Interviewer: What is the target?

Designer: A DUF6894 domain-containing protein from Methylobacterium; the sequence may be only one domain of it. "DUF" marks a domain of unknown function. The binder is a 70-residue minibinder.

Interviewer: Here are the starting sequences.
Target: MPRYFIDLHDGSQPIHDEVGFDLPDLPAARAKVTRIMSAIARDMLPDVERQDYVACVRDGVGKVVYRARLSLAAEMVE
Starting binder: SRRRRRALRYFREALRALRRIRRRAEAEGTEEGRETIRTVKLWKAYVEGLKDDLDPDAARLMLRKFRAMQ

A model of the two together, with the target as the first chain:
């Protein structure tokens, strides 16, 4: 079973996955990224109008094979 | 399975460790404490997104990491 590594960045201190996950294929890794991003979105109660989070999936040789960005852009309307 | 039950136990402990770190940082009321709270929020999302699929070895390493942060 292939091993994938999922990193997460918010523009300050990144999470670098040194452990990884044994997953059957890339779609399975993408599903885990979606779950992580859903958890981020649920906890976003921000006073900040712009937030960006990036997840990167690396394969067993370290190549980035998938990237996802979750962005919030909000503004007050006059 | 027994393997998945062990992983869930480690993830619960990891989440408890993150809560303790957050509470202490909130009580400090410092700029350093506020950065810690942001970091804890990111790690909490990571753990929550992964808990249902996780390998107990990965859970144990995450718990060790969070305990070292205290």
């Amino acid at each position: 079973m292939p091993r994938y590594f999922i990193d997460l960045h918010d523009g300050s201190q990144p999470i670098h996955d040194e452990v990884g996950f044994d997953l059957p294929d890339l779609p399975a890794a993408r599903a885990k990224v979606t779950r992580i991003m859903s958890a981020i979105a649920r906890d976003m109660l921000p006073d900040v109008e712009r937030q960006d989070y990036v997840a990167c999936v690396r394969d067993g040789v370290g190549k980035v094979v998938y990237r996802a960005r979750l962005s919030l852009a909000a503004e007050m309307v006059e | 399975s027994r393997r998945r039950r062990r992983a869930l136990r480690y993830f619960r402990e990891a989440l408890r460790a993150l809560r303790r770190i957050r509470r202490r940082a909130e009580a400090e009321g410092t700029e350093e404490g506020r950065e810690t709270i942001r970091t804890v929020k990111l790690w909490k999302a990571y753990v929550e997104g992964l808990k249902d699929d996780l390998d107990p070895d990965a859970a144990r390493l995450m718990l060790r990491k969070f305990r070292a942060m205290q």
Where on the target does the binder sit?

Designer: On a surface built from the target's helix (Lys32 to Asp43), strand residues Ile6, Leu8, His9 and Tyr53, and loops around Asp10 to Asp22 and Met44 to Leu45. It mixes greasy patches with charges. The binder's second helix covers most of it. Everything here, structures and outcomes alike, is computed; nobody has measured any of it.

Interviewer: The first trial makes two mutations in the binder's second helix, Y46H and L50P. Do they help or hurt?

Designer: They hurt, by prediction. In the baseline, Tyr46 hydrogen-bonds to the backbone of target Ile6 and packs against Leu8, Ile15 and Ile36, while Leu50 packs on Phe21, Lys32 and Ile36. The variant has no reliable modelled pose, so its new contacts are unknown. Proline commonly disrupts helices, a plausible cause, but the trial can't separate the two.

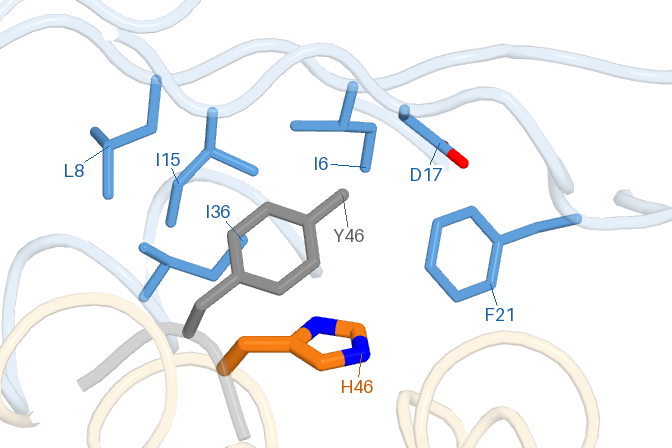
Y46H laid onto the earlier design's pose, with the old side chain gray, the new one orange and target residues including Leu8, Ile15 and Ile36 blue. Each close-up shows one of several predicted models, with close polar atoms joined by dashes; the description keeps to bonds found in a majority of the models.

Interviewer: Against the same baseline, evaluate the effect of A45I with Y46V on the affinity of the binder for the target.

Designer: Predicted affinity decreases. Ala45 sits against target Ala39 and Ile40, beside the Tyr46 contacts just described. Again the variant's pose is unreliable. Valine can't make a side-chain hydrogen bond, so losing the one to Ile6 may contribute, but so may the bulkier residue at 45.

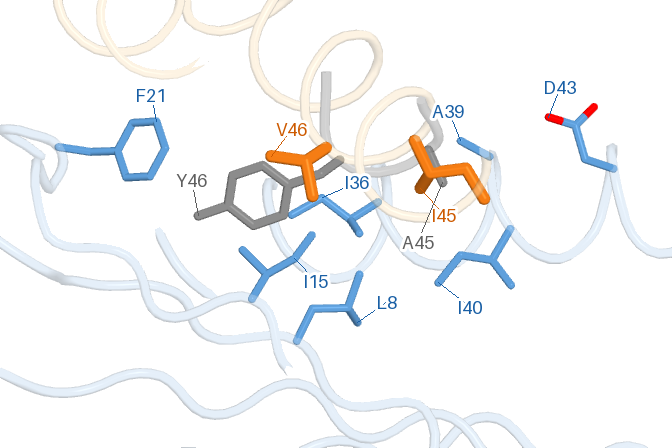
Y46V and A45I laid onto the earlier design's pose, near target Leu8, Ile15, Ala39 and Ile40.

Interviewer: The baseline still stands. What happens to binding if we go with L61Y, in the third helix?

Designer: Nothing much: predicted binding is roughly unchanged. Leu61 packs on target Val19, and so does Tyr61. Both offer a nonpolar surface to that one residue, which probably explains the tie.

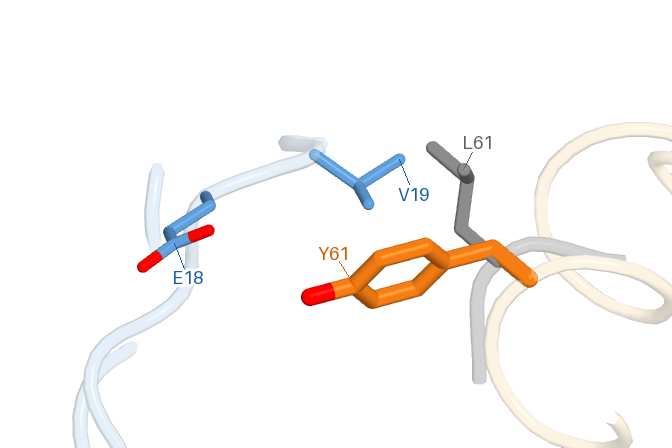
L61Y beside target Glu18 and Val19.

Interviewer: Back in the second helix, explain what K41I does to the binding of the binder.

Designer: It is predicted to enhance binding, by a large margin, and becomes the new baseline. Lys41 has no steady contact with the target; Ile41 packs on Ile40 and Asp43. A nonpolar side chain plausibly suits Ile40 better than a charged one. The whole pose also shifts: Arg22 now hydrogen-bonds to the backbone of Asp43, Ile37 reaches Leu45, and Tyr46 gives up Ile6, Leu8 and Ile15. The gain can't be pinned on residue 41's own contacts alone.

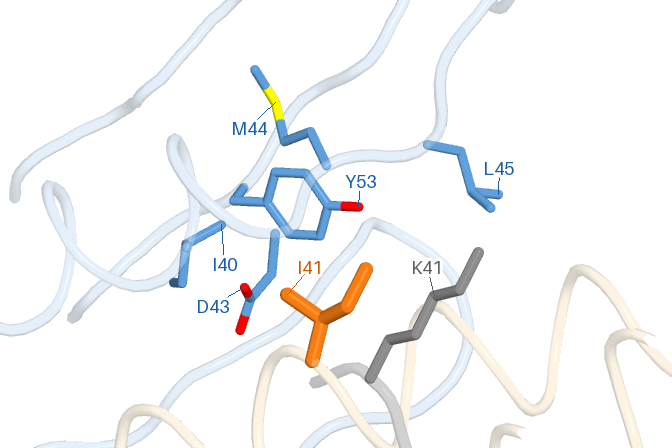
K41I beside target Ile40, Asp43, Met44, Leu45 and Tyr53.

Interviewer: With K41I in the baseline, do R34L and L50F together make the binder–target association less stable?

Designer: Yes, the association is predicted to become less stable. Arg34 packs on target Leu45, and Leu34 hardly reaches it. Phe50 keeps Leu50's contacts with Val19 and Phe21 and adds Gly20, yet binder Asp52 loses its salt bridge with Lys32. That lost charge pairing may matter, but neither mutation can be blamed separately.

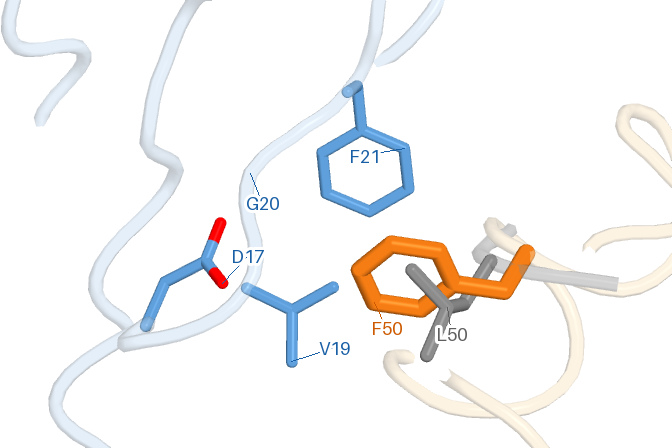
L50F beside target Asp17, Val19, Gly20 and Phe21.

Interviewer: Tyr46 again, on its own this time: does Y46S help or hurt?

Designer: It hurts, according to the prediction. In this baseline, Tyr46 hydrogen-bonds to target Asp17 and packs on Asp17 and Phe21. Ser46 makes only faint contact with Leu8, Ile15 and Phe21. Serine is probably too small to replace the aromatic ring's contacts.

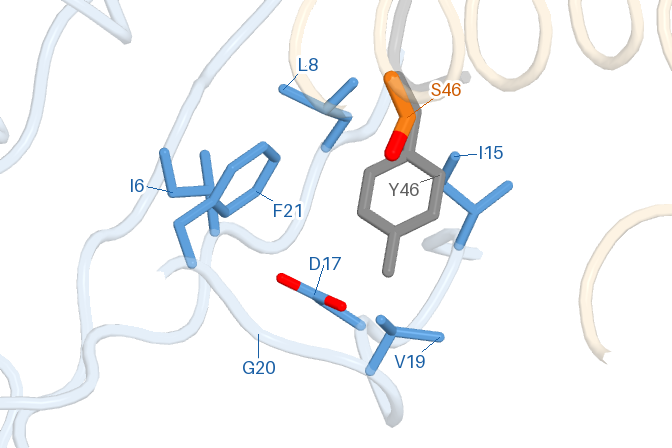
Y46S beside target residues including Leu8, Ile15, Asp17 and Phe21.

Interviewer: Evaluate the effect of K44H with L50E on the binder's affinity for the target.

Designer: Affinity is predicted to fall sharply. Lys44's salt bridge with target Asp43 becomes a hydrogen bond from His44. Glu50 still packs on Phe21 but loses Val19 and brings a negative charge near Asp17. Repulsion there is a likely cost, though the change at 44 may share the blame.

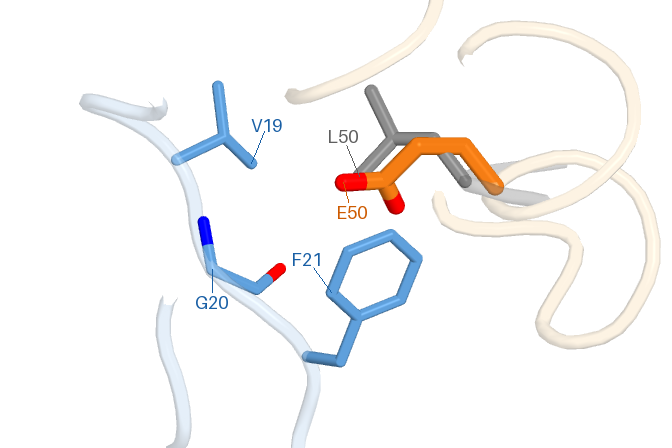
L50E beside target Val19, Gly20 and Phe21.

Interviewer: What happens to binding if we go with R34M and G49F, both in the second helix?

Designer: Binding is predicted to get weaker. Met34 keeps Arg34's contact with target Leu45. Gly49's backbone hydrogen-bonds to Lys32; Phe49 loses that and packs on Phe21, Arg35 and Ile36 instead. Elsewhere, Leu42 lets go of Ile40 and Asp52 loses its salt bridge with Lys32. Phenylalanine's bulk may be displacing these neighbours, but the trial doesn't isolate it.

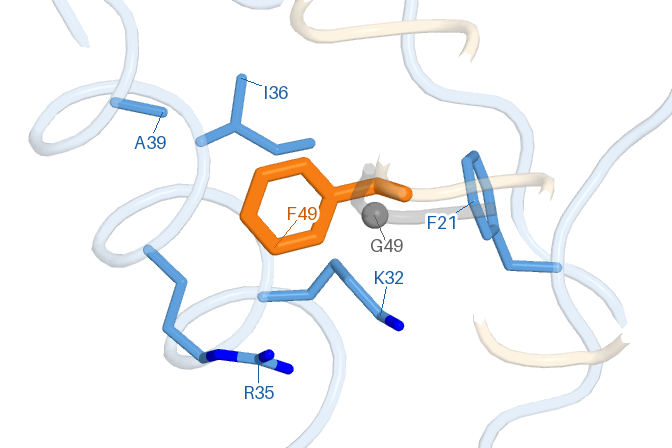
G49F beside target Phe21, Lys32, Arg35, Ile36 and Ala39.

Interviewer: And a much smaller step at that position: explain what G49A does to the binding of the binder.

Designer: It leaves predicted binding about unchanged. The backbone hydrogen bond to target Lys32 goes, while Ala49 packs on Phe21, Lys32 and Ile36. The new nonpolar contact may offset the lost hydrogen bond.

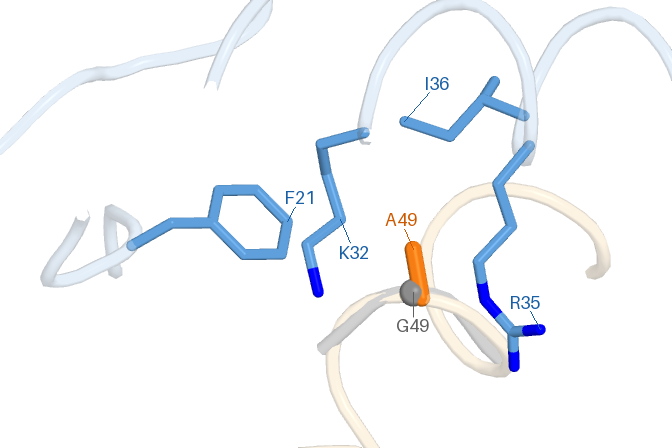
G49A beside target Phe21, Lys32, Arg35 and Ile36.

Interviewer: Now G49A is paired with I41T, with the baseline unchanged. Does the pair make the association less stable?

Designer: No, predicted stability is about the same. Thr41 packs on target Ile40 and Asp43 just as Ile41 does, and Ala49 makes the same exchange as before. Glu48's backbone also gains a hydrogen bond to Arg35. Threonine is close to isoleucine in shape, which may be why it fits.

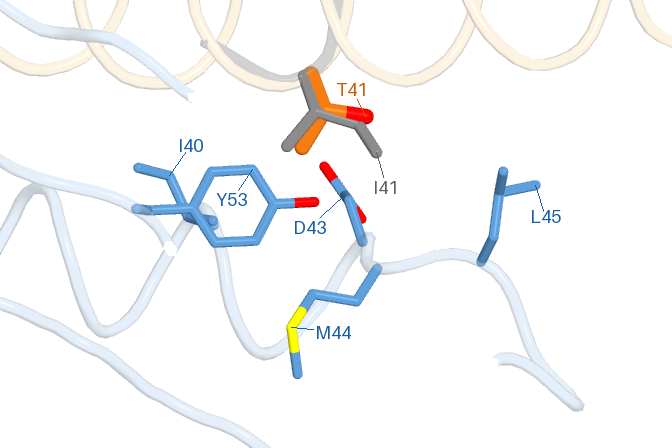
I41T, from the pair with G49A, beside target Ile40, Asp43, Met44, Leu45 and Tyr53.

Interviewer: Taken alone, does I41T help or hurt?

Designer: Neither; the prediction is roughly level. The contacts with target Ile40 and Asp43 persist. Ala45 gains Ala39, while Arg38 loses its salt bridge with Asp10. Keeping both of residue 41's contacts probably matters more than its exact polarity.

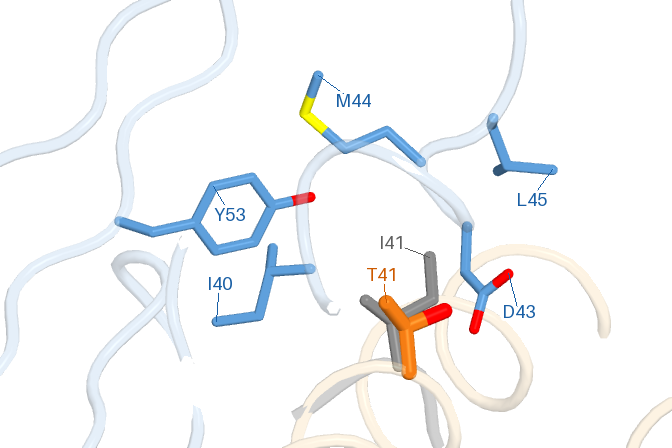
I41T alone, beside target Ile40, Asp43, Met44, Leu45 and Tyr53.

Interviewer: One helical turn earlier, evaluate the effect of I37A on the binder's affinity for the target.

Designer: No discernible effect on predicted affinity. Ile37 packs on target Leu45, and Ala37 has no steady contact. Ile41 now packs on Leu45, though, and Ala45 on Ala39, which may make up the loss.

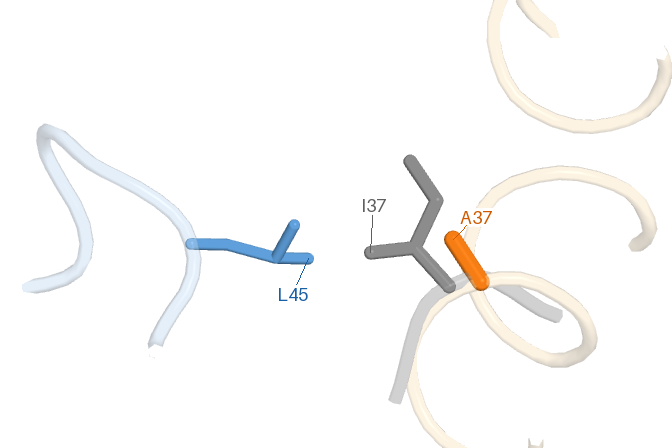
I37A beside target Leu45.

Interviewer: Still on the K41I baseline, what happens to binding if we go with L50W and D53H?

Designer: It is predicted to get much weaker, and the contacts don't explain why. Trp50 keeps target Val19 and Phe21 and adds a hydrogen bond to the backbone of Gly20. His53 removes a negative charge that sat near Asp22. Tyr46 swaps its hydrogen bond with Asp17 for ones to the backbones of Ile6 and Leu8. More contacts don't guarantee a better prediction.

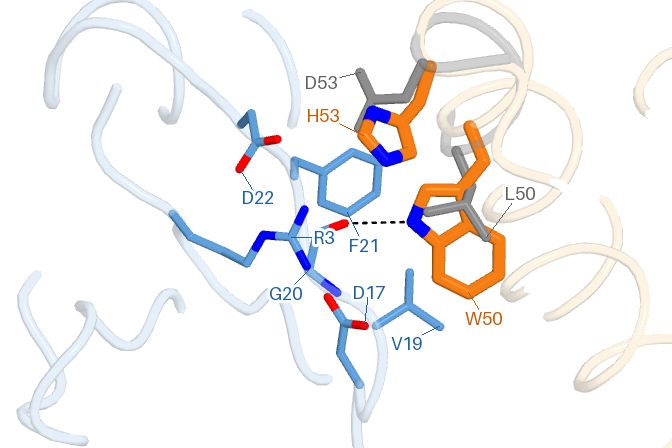
L50W and D53H beside target residues including Asp17, Val19, Phe21 and Asp22.

Interviewer: Explain what E35R and L42M together do to the binding of the binder.

Designer: They are predicted to enhance it, a plain improvement, and both join K41I in the new baseline. Residue 35 has no steady target contact before or after. Leu42 packs on Leu8, His9, Asp10, Ile15, Ile40 and Tyr53; Met42 keeps all but Ile40. Methionine is also nonpolar, so it plausibly suits this pocket, but the contacts don't show where the gain comes from, and the credit stays shared.

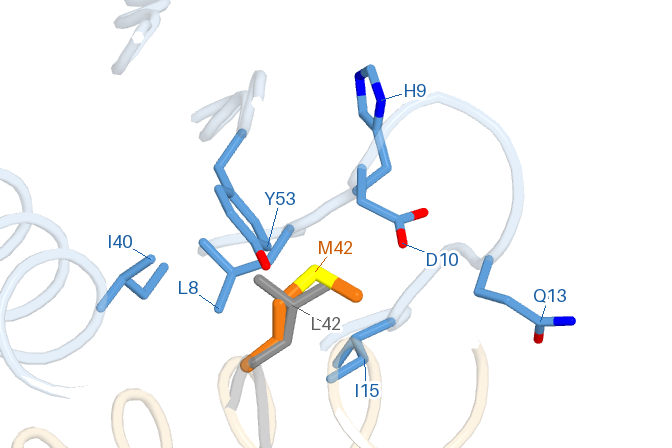
L42M beside target residues including Leu8, His9, Asp10, Ile15, Ile40 and Tyr53.

Interviewer: On this updated baseline, do G49A and D53Q make the association less stable?

Designer: No, predicted stability is about the same. Ala49 trades the backbone hydrogen bond to target Lys32 for packing on Phe21, Lys32 and Ile36. Asp53 has only weak contacts; Gln53 packs on Phe21 and hydrogen-bonds to the backbone of Asp22. Those extra contacts bring no visible benefit.

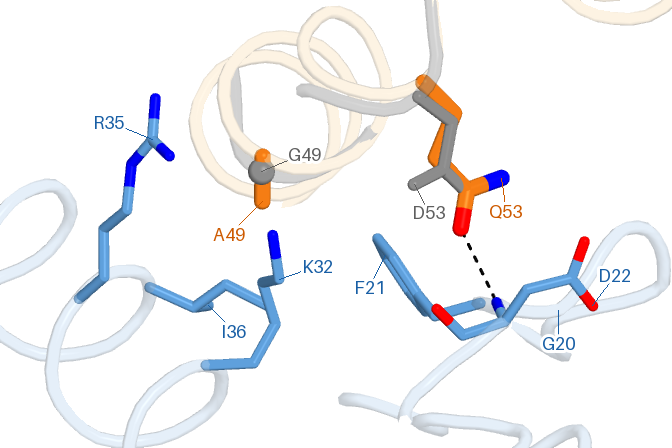
G49A and D53Q beside target Gly20, Phe21, Asp22, Lys32, Arg35 and Ile36.

Interviewer: In the third helix, does M62A help or hurt?

Designer: It hurts badly, by prediction. Yet both Met62 and Ala62 only graze target Val19, and other binder residues even gain contacts: Arg34 with Leu45, Asp52 with Arg35, Lys65 with Glu18. The interface doesn't explain the drop. Methionine might support the binder's own fold, but that is a guess.

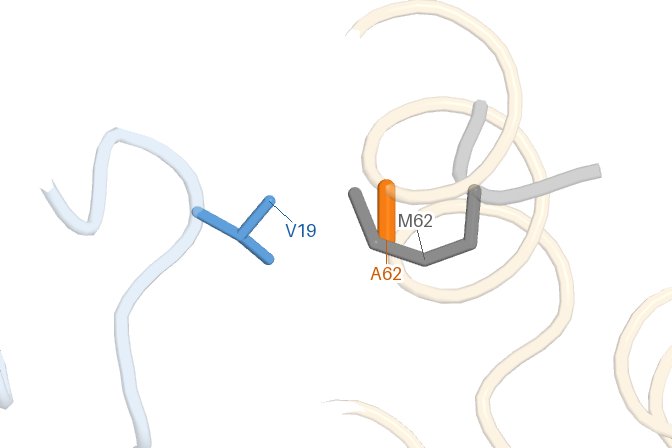
M62A beside target Val19.

Interviewer: Evaluate the effect of G49A by itself on affinity, now with E35R and L42M in the baseline.

Designer: No discernible effect on predicted affinity. The exchange is the familiar one: the backbone hydrogen bond to target Lys32 is lost, and packing on Phe21, Lys32 and Ile36 is gained. The two probably balance here too.

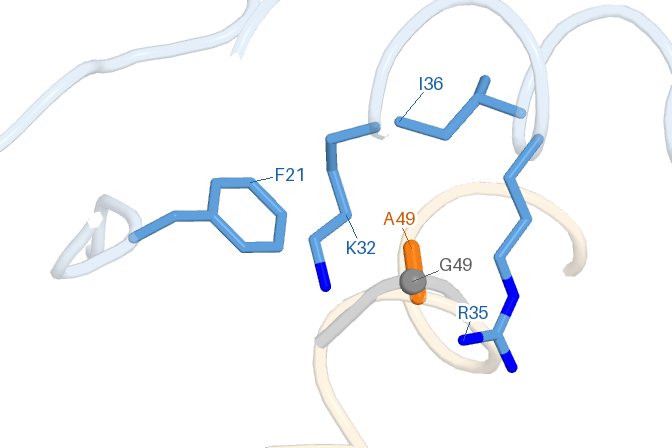
G49A in the updated baseline, beside target Phe21, Lys32, Arg35 and Ile36.

Interviewer: So which design comes out best?

Designer: The start plus K41I, E35R and L42M, predicted to bind far better than the start.
Final binder: SRRRRRALRYFREALRALRRIRRRAEAEGTEEGRRTIRTVIMWKAYVEGLKDDLDPDAARLMLRKFRAMQ

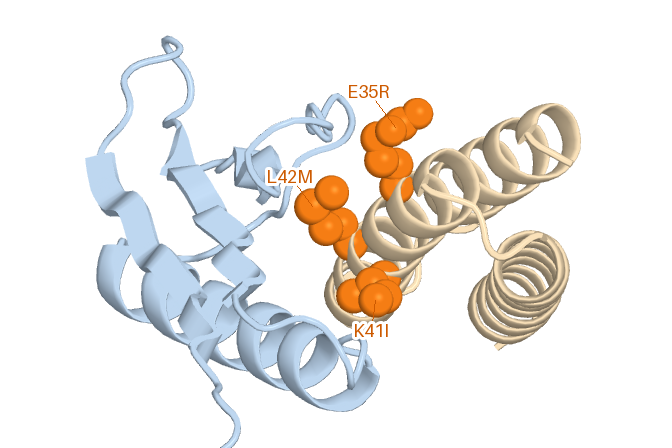
The whole final complex, target pale blue and binder pale orange, with the side chains that differ from the start as orange spheres.

Interviewer: What does this target want from a binder?

Designer: The predictions favor a second helix with these features:

At 41, an uncharged side chain that packs on target Ile40 and Asp43; isoleucine and threonine do about equally well, and both are preferred to the original lysine. At 42, a nonpolar one for the pocket around Leu8, Ile15 and Tyr53; methionine looks good, though it was only tried alongside E35R.

At 46, keep tyrosine: serine alone is predicted to weaken binding, and histidine and valine did poorly in company. At 50, leucine facing Val19 and Phe21 is the safest choice. Proline, phenylalanine, glutamate and tryptophan all came out worse, but always with a second mutation. At 49, stay small: glycine and alanine tie, while phenylalanine fared worse alongside R34M.

Charge should complement the target: Arg38 pairs with Asp10, Lys44 with Asp43, and Asp52 with Lys32 and Arg35. Avoid placing acids near Asp17. Positions 37 and 61 tolerate the changes tried. Keep Met62, even though its contacts don't tell us why.